# Nanobody interface notes: a Fur family regulator from Actinomycetes

## The starting design

The target is a Fur family transcriptional regulator from Actinomycetes; the chain used here may be only one domain of it. Fur family proteins are typically metal-responsive regulators that bind DNA.

Target sequence: MTRQRAAVRQALADCPGFVSAQELHALMGGAGVRVGLTTVYRALQDLERAGAADVVRDDVGERLYRHRPGAGHRHYLICRHCRRNQLLDADVVERWVADVVRSTGFADVEHTLELTGICGGCRSDVDAGGSGAPPPL

The binder is a nanobody, a single antibody domain that usually meets its target through three loops, CDR1, CDR2 and CDR3. Residues are numbered sequentially along each chain, not by an antibody scheme.

Starting design: QVQLVEYGGGSVQAGGYLRLSCVASGSSSSIYAMGWYRQAPGKERELVASIMRSGRTFYADSVKGRFTISRDNAKNTVYLQMNSLKPEDTAVYYCAAIGLNRIDRQYWGQGTQVTVSS

This is the structural model for those sequences.
């Protein structure tokens, strides 16, 4: 258990962007690291609970995970094609949230904000066409 | 989009060595790992070795201690040093890049033939 969960944590840390549990499982298998899908789900849930992973939802509601190297509110711009992400400077959003809290008197307010789009690299790849299939024998 | 080109294949006698290289070009920022697969005639394609962004490596049991995978990040190049070659290592060797994308695609090179004669 501990070794398998450590393998999932290391694999997530190696990812350059957000991944679903199924994607991470496939990446790990493709790289030769075999861990069951259920173990991947449980390890990602544990990382989320521990604050070691950020979680966002894609456009169909699927949970996507990213290694969280530090504390604080994090807002991301995420490529829908390659899942590459950029941490946003969202000071204006945080100020707006603070104003809302003051004006409404609500307690324990939480917020989420993520932006999605298509990054420059993927715009070039889309224009040029991509390939993911292995070559025929 | 990632393009992969393999170099270094050829023919060698048993006990010999070869060094394969794979040069990646294009948008590689989404690459999780790179590696080598091989396919002998009549057999399924098998993973030989892989290397992650962190430098962590994996080797198939059949090549442990004989093959070494390494990476030069500045050149976007992955190497496979193959020592103590055996006739059963004869195969087409494919470079692969395992990347993050919406359809979970792998990227493949064209393949390079390695032939080990006894």
């Amino acid at each position: 258990m501990t070794r398998q969960r450590a393998a999932v944590r290391q694999a997530l840390a190696d990812c350059p962007g957000f991944v679903s549990a199924q994607e991470l499982h496939a990446l790990m298998g493709g790289a030769g690291v075999r861990v069951g899908l259920t173990t991947v789900y449980r390890a990602l849930q544990d990382l989320e609970r521990a604050g070691a992973a950020d979680v966002v939802r894609d456009d169909v509601g699927e949970r996507l995970y990213r290694h969280r190297p530090g504390a604080g509110h994090r807002h991301y711009l995420i490529c829908r094609h390659c899942r590459r992400n950029q941490l946003l400077d969202a000071d204006v959003v945080e100020r707006w949230v603070a104003d809302v809290v003051r004006s409404t008197g609500f307690a324990d307010v939480e917020h989420t904000l993520e932006l999605t789009g298509i990054c420059g690299g993927c715009r070039s790849d889309v224009d040029a066409g991509g390939s993911g299939a292995p070559p025929p024998l | 989009q990632v393009q992969l080109v393999e170099y270094g294949g050829g023919s060698v006698q048993a006990g010999g060595y070869l060094r394969l290289s794979c040069v990646a070009s294009g948008s590689s920022s989404s690459i999780y790992a790179m590696g080598w697969y091989r396919q002998a005639p009549g057999k399924e394609r098998e993973l030989v070795a892989s290397i992650m962004r962190s430098g962590r490596t994996f080797y198939a049991d059949s090549v442990k201690g004989r093959f070494t995978i390494s990476r030069d990040n500045a050149k976007n190049t992955v190497y496979l040093q193959m020592n103590s070659l055996k006739p059963e290592d004869t195969a087409v060797y494919y470079c692969a890049a395992i990347g993050l994308n919406r359809i979970d695609r792998q990227y493949w090179g064209q393949g390079t033939q390695v032939t080990v004669s006894s």

The starting design had no confident pose, so nothing reliable could be said about which of its residues touched the target. Structures and outcomes alike were computed: a prediction model's view of the interface, not an assay, decided how each variant was labelled. Whether any of these designs really binds is unknown. Each variant below was compared with the template, meaning the best design up to that point.

## CDR1 and CDR2: positions 32, 50 and 54

The first variant carried Y32F, in CDR1. Without a trustworthy pose, the contacts of Y32 were unknown. Predicted affinity after Y32F stood above that of the template, and F32 was carried forward. A readable pose now appeared, with F32 against the target's A11, D14, C15 and L27. Dropping the tyrosine's polar hydroxyl while keeping the ring probably suits this largely nonpolar patch.

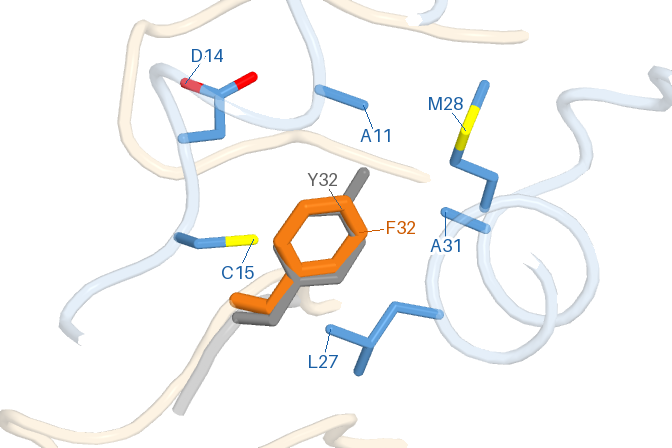
Y32F with target residues A11, D14, C15, L27, M28 and A31; the old side chain is gray, the new one orange and the target's residues blue. The close-ups each come from a single predicted structure, whose polar contacts are dashed; the description keeps to bonds found in a majority of the models.

The next variant was S50L + S54Y, both in CDR2. In the template, S50 packed against the target's A31 and hydrogen-bonded to its backbone, while S54 hydrogen-bonded to the target's D14 through both its backbone and its side chain. The double variant was predicted to bind far less tightly than the template, which stayed as it was. No reliable pose remained, so the new side chains had no contacts to read. Bulky replacements probably fit poorly where small serines had sat, though the pair cannot be separated.

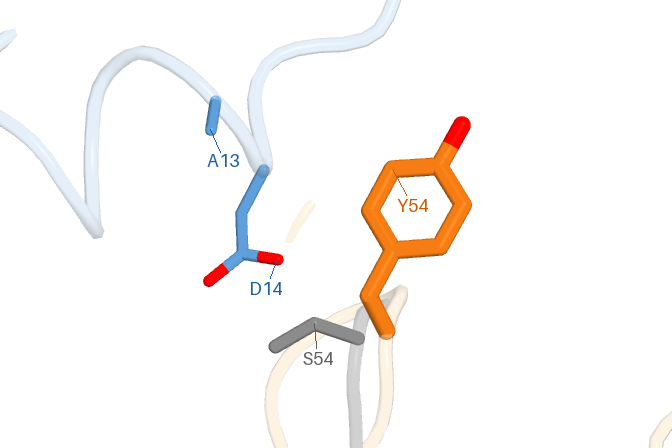
S54Y, laid onto the earlier design's pose, with target residues A13 and D14.

## CDR3 alongside CDR1 and CDR2: positions 30, 98, 52, 100, 53 and 101

S30M + I98L changed CDR1 and CDR3 together. S30 had only grazed the target's P16, and I98 had packed against L27 and A31. Introduced into the binder, the pair gave a predicted affinity that was improved, so both mutations joined F32 in the template. M30 now packed against P16 and R84, and L98 against G30 and A31. The longer, nonpolar methionine probably covers more surface than serine did, but the share owed to each mutation is unknown.

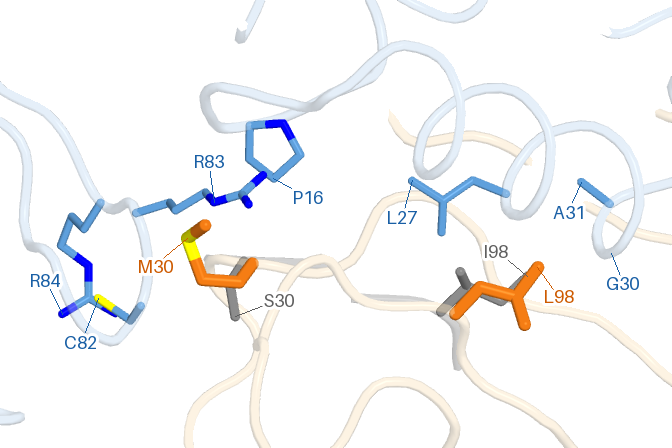
S30M and I98L with target residues P16, L27, G30, A31, C82, R83 and R84.

M52L + L100H followed, in CDR2 and CDR3. M52 had packed against the target's D14 and A31, and L100 against C15, P16, G17, V19 and L27. Predicted affinity after the two mutations stood below that of the template, which was kept. L52 held D14 but lost A31. H100 gained hydrogen bonds to the backbone of G17 and F18, yet no longer touched V19 or L27. A more polar side chain may suit this nonpolar pocket less well, although this variant alone could not show which mutation mattered.

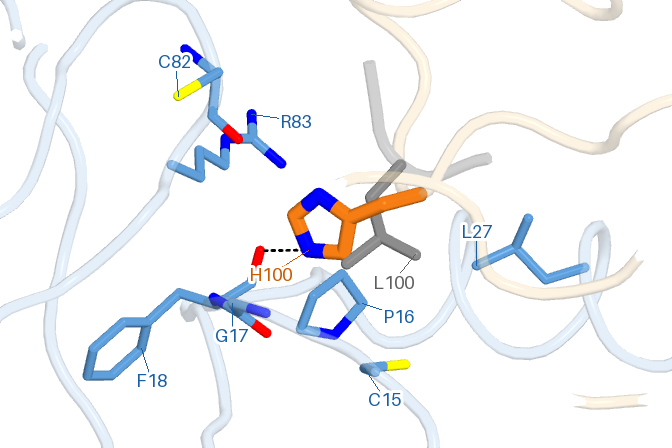
L100H with target residues C15, P16, G17, F18, L27, C82 and R83.

In R53K + N101G, the CDR2 arginine had packed against the target's D14 and P16, while N101 in CDR3 had no steady contact. This variant was predicted to bind about as tightly as the template, and neither mutation was adopted. K53 made only light contact with D14 and P16, and G101 brushed E23, H81, C82 and R83. Lysine keeps the positive charge near D14, which may be why the change was tolerated.

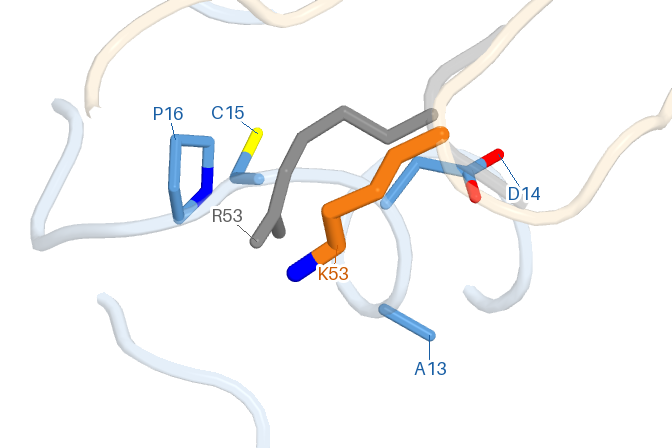
R53K with target residues A13, D14, C15 and P16.

## CDR1 and CDR2 again: positions 29, 58, 30, 32 and 50

S29T + F58G touched the edge of CDR1 and the end of CDR2. S29 had lightly met the target's P16 and R84, and F58 had packed against G32. Introduced together, they gave a predicted affinity that was compromised, and the template stood. Neither new residue kept a steady contact. Glycine has no side chain to replace the lost aromatic ring, a likely cost, but the threonine's share was not isolated.

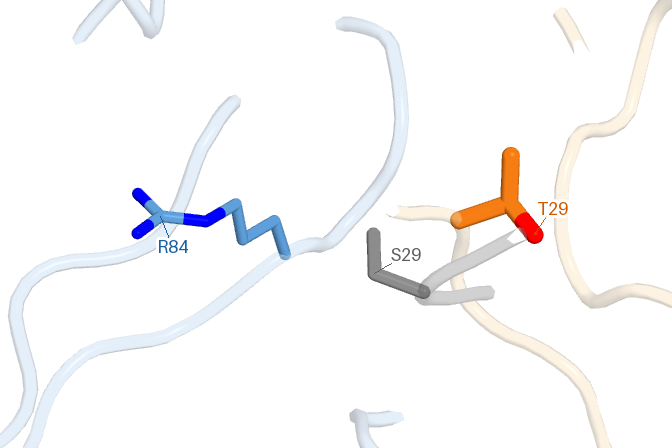
S29T with target residue R84.

M30I + F32V altered two residues already changed in the template. M30 lay against the target's P16 and R84; F32 lay against A11, D14, C15 and L27. Predicted affinity after this pair stood far below that of the template, and both mutations were dropped. The pose was no longer reliable, leaving no contacts to compare. Both newcomers are nonpolar, so greasiness alone was evidently not enough; the missing aromatic ring at 32 may matter, but the two effects are entangled.

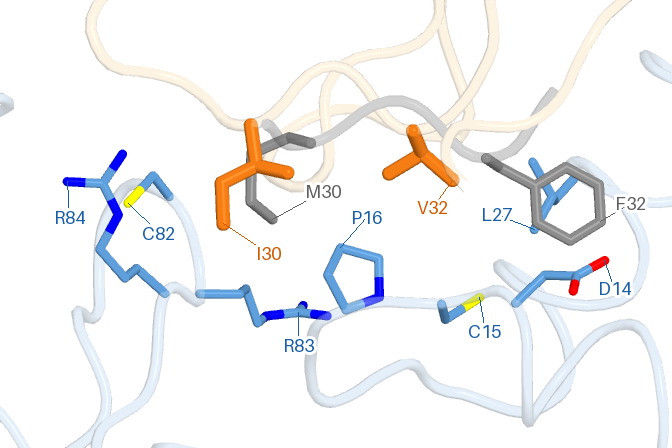
M30I and F32V with target residues D14, C15, P16, L27, C82, R83 and R84.

S50N was tested on its own. S50 still packed against the target's A31 and hydrogen-bonded to its backbone. Taken alone, this mutation was predicted to make binding far weaker than the template's, so S50 stayed. N50 nevertheless kept both interactions and added a hydrogen bond to the backbone of G30. The contacts do not explain the drop; asparagine's extra size may carry a cost they do not show.

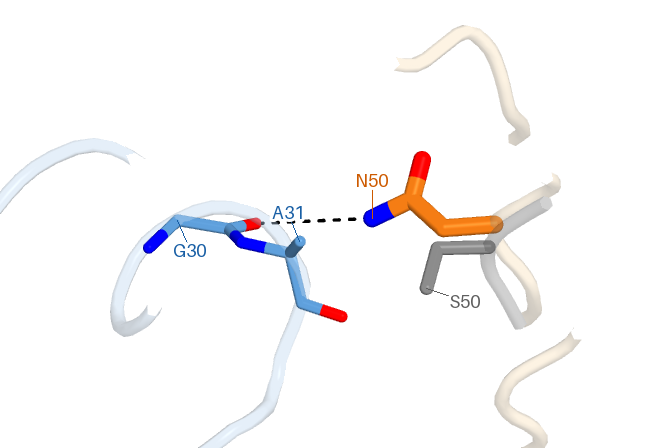
S50N with target residues G30 and A31.

## Across CDR3: positions 34, 104, 53, 58 and 100

M34R + D104P paired a CDR1 mutation with one in CDR3. Neither M34 nor D104 had a steady target contact. Introduced into the binder, the pair gave a predicted affinity that was improved, and both entered the template. R34 still touched nothing on the target, whereas P104 packed against E23, L27 and L137 and shared a backbone hydrogen bond with L137. Swapping a charged side chain for a nonpolar one probably favored that packing, though M34R was never tested separately.

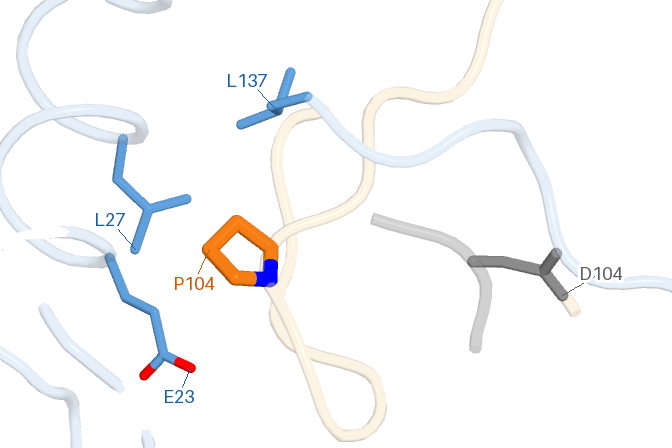
D104P with target residues E23, L27 and L137, the old binder laid onto the new pose.

R53M + F58D went into this updated template. R53 packed against the target's D14 and P16 and hydrogen-bonded to the backbone of C15, despite the like charge of R66 nearby; F58 packed against V33. Predicted affinity after the pair stood far below that of the template, which was retained. M53 only grazed D14, D58 had no steady contact, and the pose shifted, losing the hydrogen bonds that Y37 and S50 had made to the target's backbone. Losing a positive charge near D14 and an aromatic ring near V33 may both have hurt.

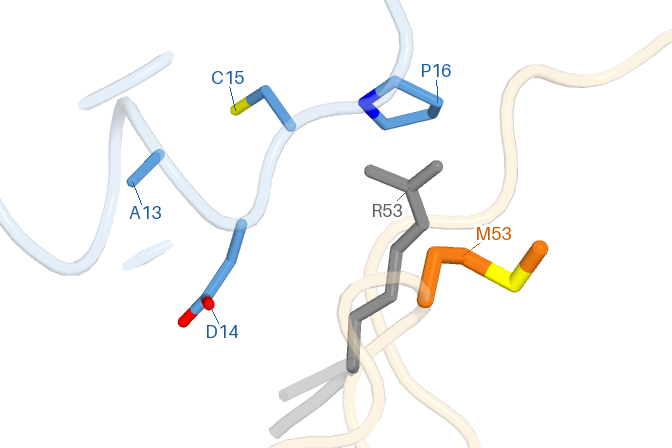
R53M with target residues A13, D14, C15 and P16.

L100R was a single mutation in CDR3, where L100 packed against the target's G17 and V19. Taken alone, it was predicted to make binding far weaker than the template's, and L100 was kept. No dependable pose survived. A charged side chain is probably a poor match for this nonpolar spot.

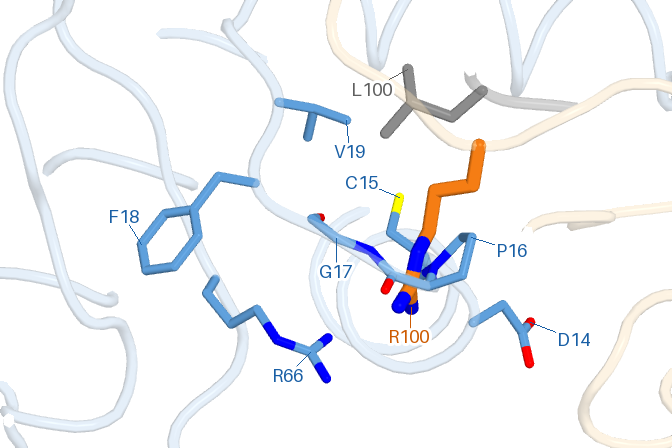
L100R, laid onto the earlier design's pose, with target residues D14, C15, P16, G17, F18, V19 and R66.

## CDR2, the end of CDR3 and the edge of CDR1: positions 52, 53, 106, 54, 105 and 29

M52L was now tried by itself, with M52 resting on the target's D14 and A31. Introduced into the binder, it gave a predicted affinity that was conserved, and the template did not change. L52 kept D14 but not A31. Both side chains are nonpolar and similar in size, which probably explains the tolerance.

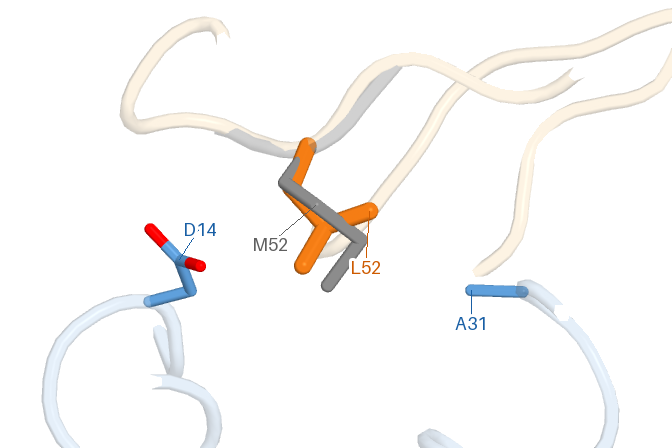
M52L with target residues D14 and A31.

R53K + Q106M combined CDR2 with the end of CDR3. R53 had its contacts with the target's D14 and P16 and its hydrogen bond to the backbone of C15, while Q106 packed against L137. Predicted affinity after the pair stood level with that of the template, which was left alone. K53 touched D14 and P16 only lightly, and M106 merely brushed G30. The preserved positive charge at 53 may again have helped, as may a new salt bridge between the binder's R56 and D14.

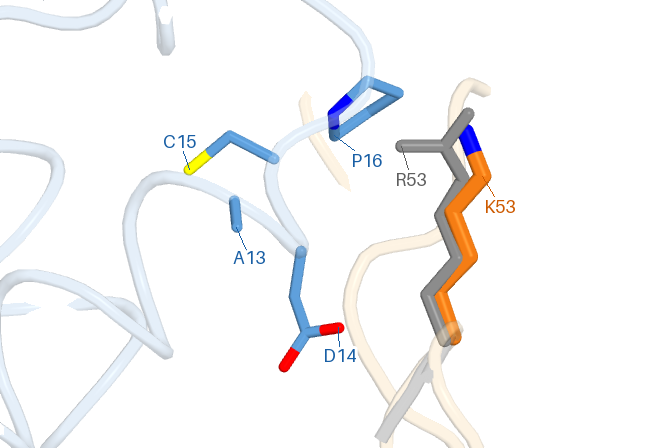
R53K with target residues A13, D14, C15 and P16.

S54N + R105K also spanned the two loops. S54 hydrogen-bonded to the target's D14 through backbone and side chain; R105 packed against P134 and hydrogen-bonded to its backbone. This variant was predicted to bind far less tightly than the template, and neither mutation was adopted. N54 kept its bonds to D14 and added one to the backbone of A13, but K105 lost P134 and only skimmed G129. The pose also shifted, and P104 and L98 came away from L137. The lost P134 contact is a plausible factor, not a proven one.

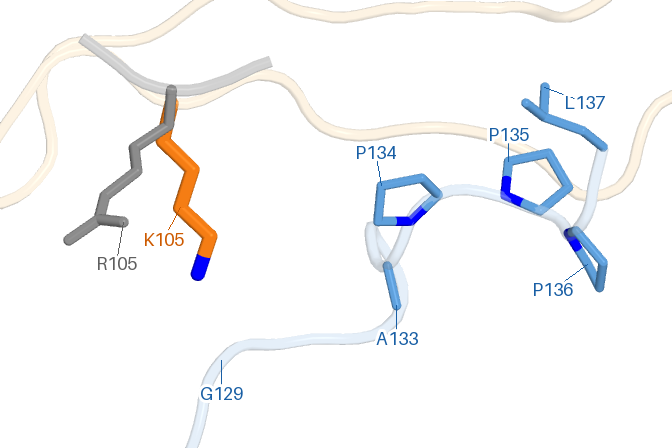
R105K with target residues G129, A133, P134, P135, P136 and L137.

S29A removed a hydrogen bond between S29 and the target's R84. Introduced into the binder, it gave a predicted affinity that was conserved, and S29 remained. A29 had no steady contact, so that single polar interaction probably contributes little.

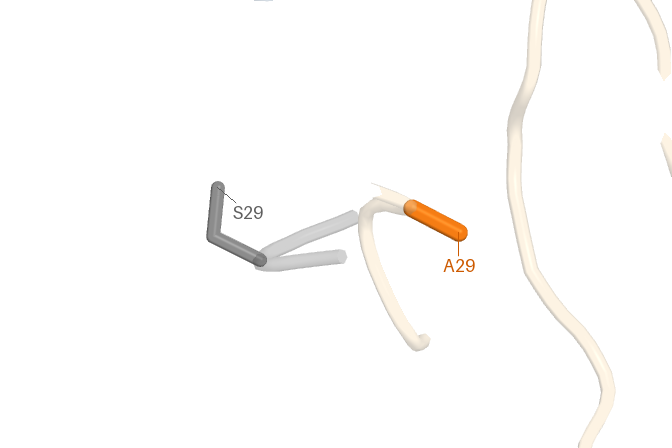
S29A, the old binder laid onto the new pose, with no target residue close enough to be drawn.

## The final interface

The best design was the template carrying Y32F + S30M + I98L + M34R + D104P. It was predicted to bind far better than the starting design, with moderate confidence in its interface.

Final design: QVQLVEYGGGSVQAGGYLRLSCVASGSSSMIFARGWYRQAPGKERELVASIMRSGRTFYADSVKGRFTISRDNAKNTVYLQMNSLKPEDTAVYYCAALGLNRIPRQYWGQGTQVTVSS

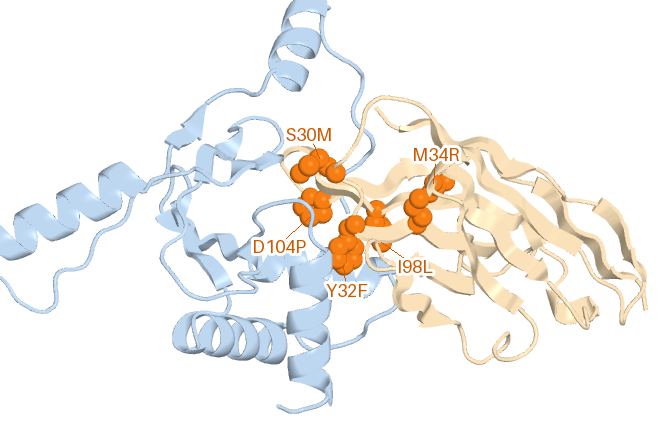
The whole final complex, target pale blue and binder pale orange, with side chains that differ from the start as orange spheres.

## What this target wants from a binder

The predictions favor a nonpolar core flanked by a few well-placed polar contacts. At 32, phenylalanine did better than tyrosine, and it sits against the target's A11, D14, C15 and L27. Methionine at 30 and leucine at 98 arrived together, so their benefit is shared. Position 100 should stay leucine: arginine alone was strongly disfavored, and histidine fared worse in company with M52L, a mutation later tolerated by itself.

In CDR2, a small serine at 50 is favored beside A31, since even asparagine was costly. Serine at 54, bonded to D14, is also the safer choice, though both of its replacements were tested with partners. Position 53 seems to want a positive charge: lysine was tolerated twice, while methionine failed alongside F58D. An aromatic at 58 looks useful, as glycine and aspartate both appeared in weaker variants, again never alone.

Toward the end of CDR3, proline at 104 is promising against E23, L27 and L137, but it came with M34R. Arginine at 105 is worth keeping for P134, with similar doubt. Positions 29 and 52 are more forgiving, accepting alanine and leucine respectively. The main things to avoid are charge at 100, added bulk at 50, and judging a mutation only by the hydrogen bonds it keeps.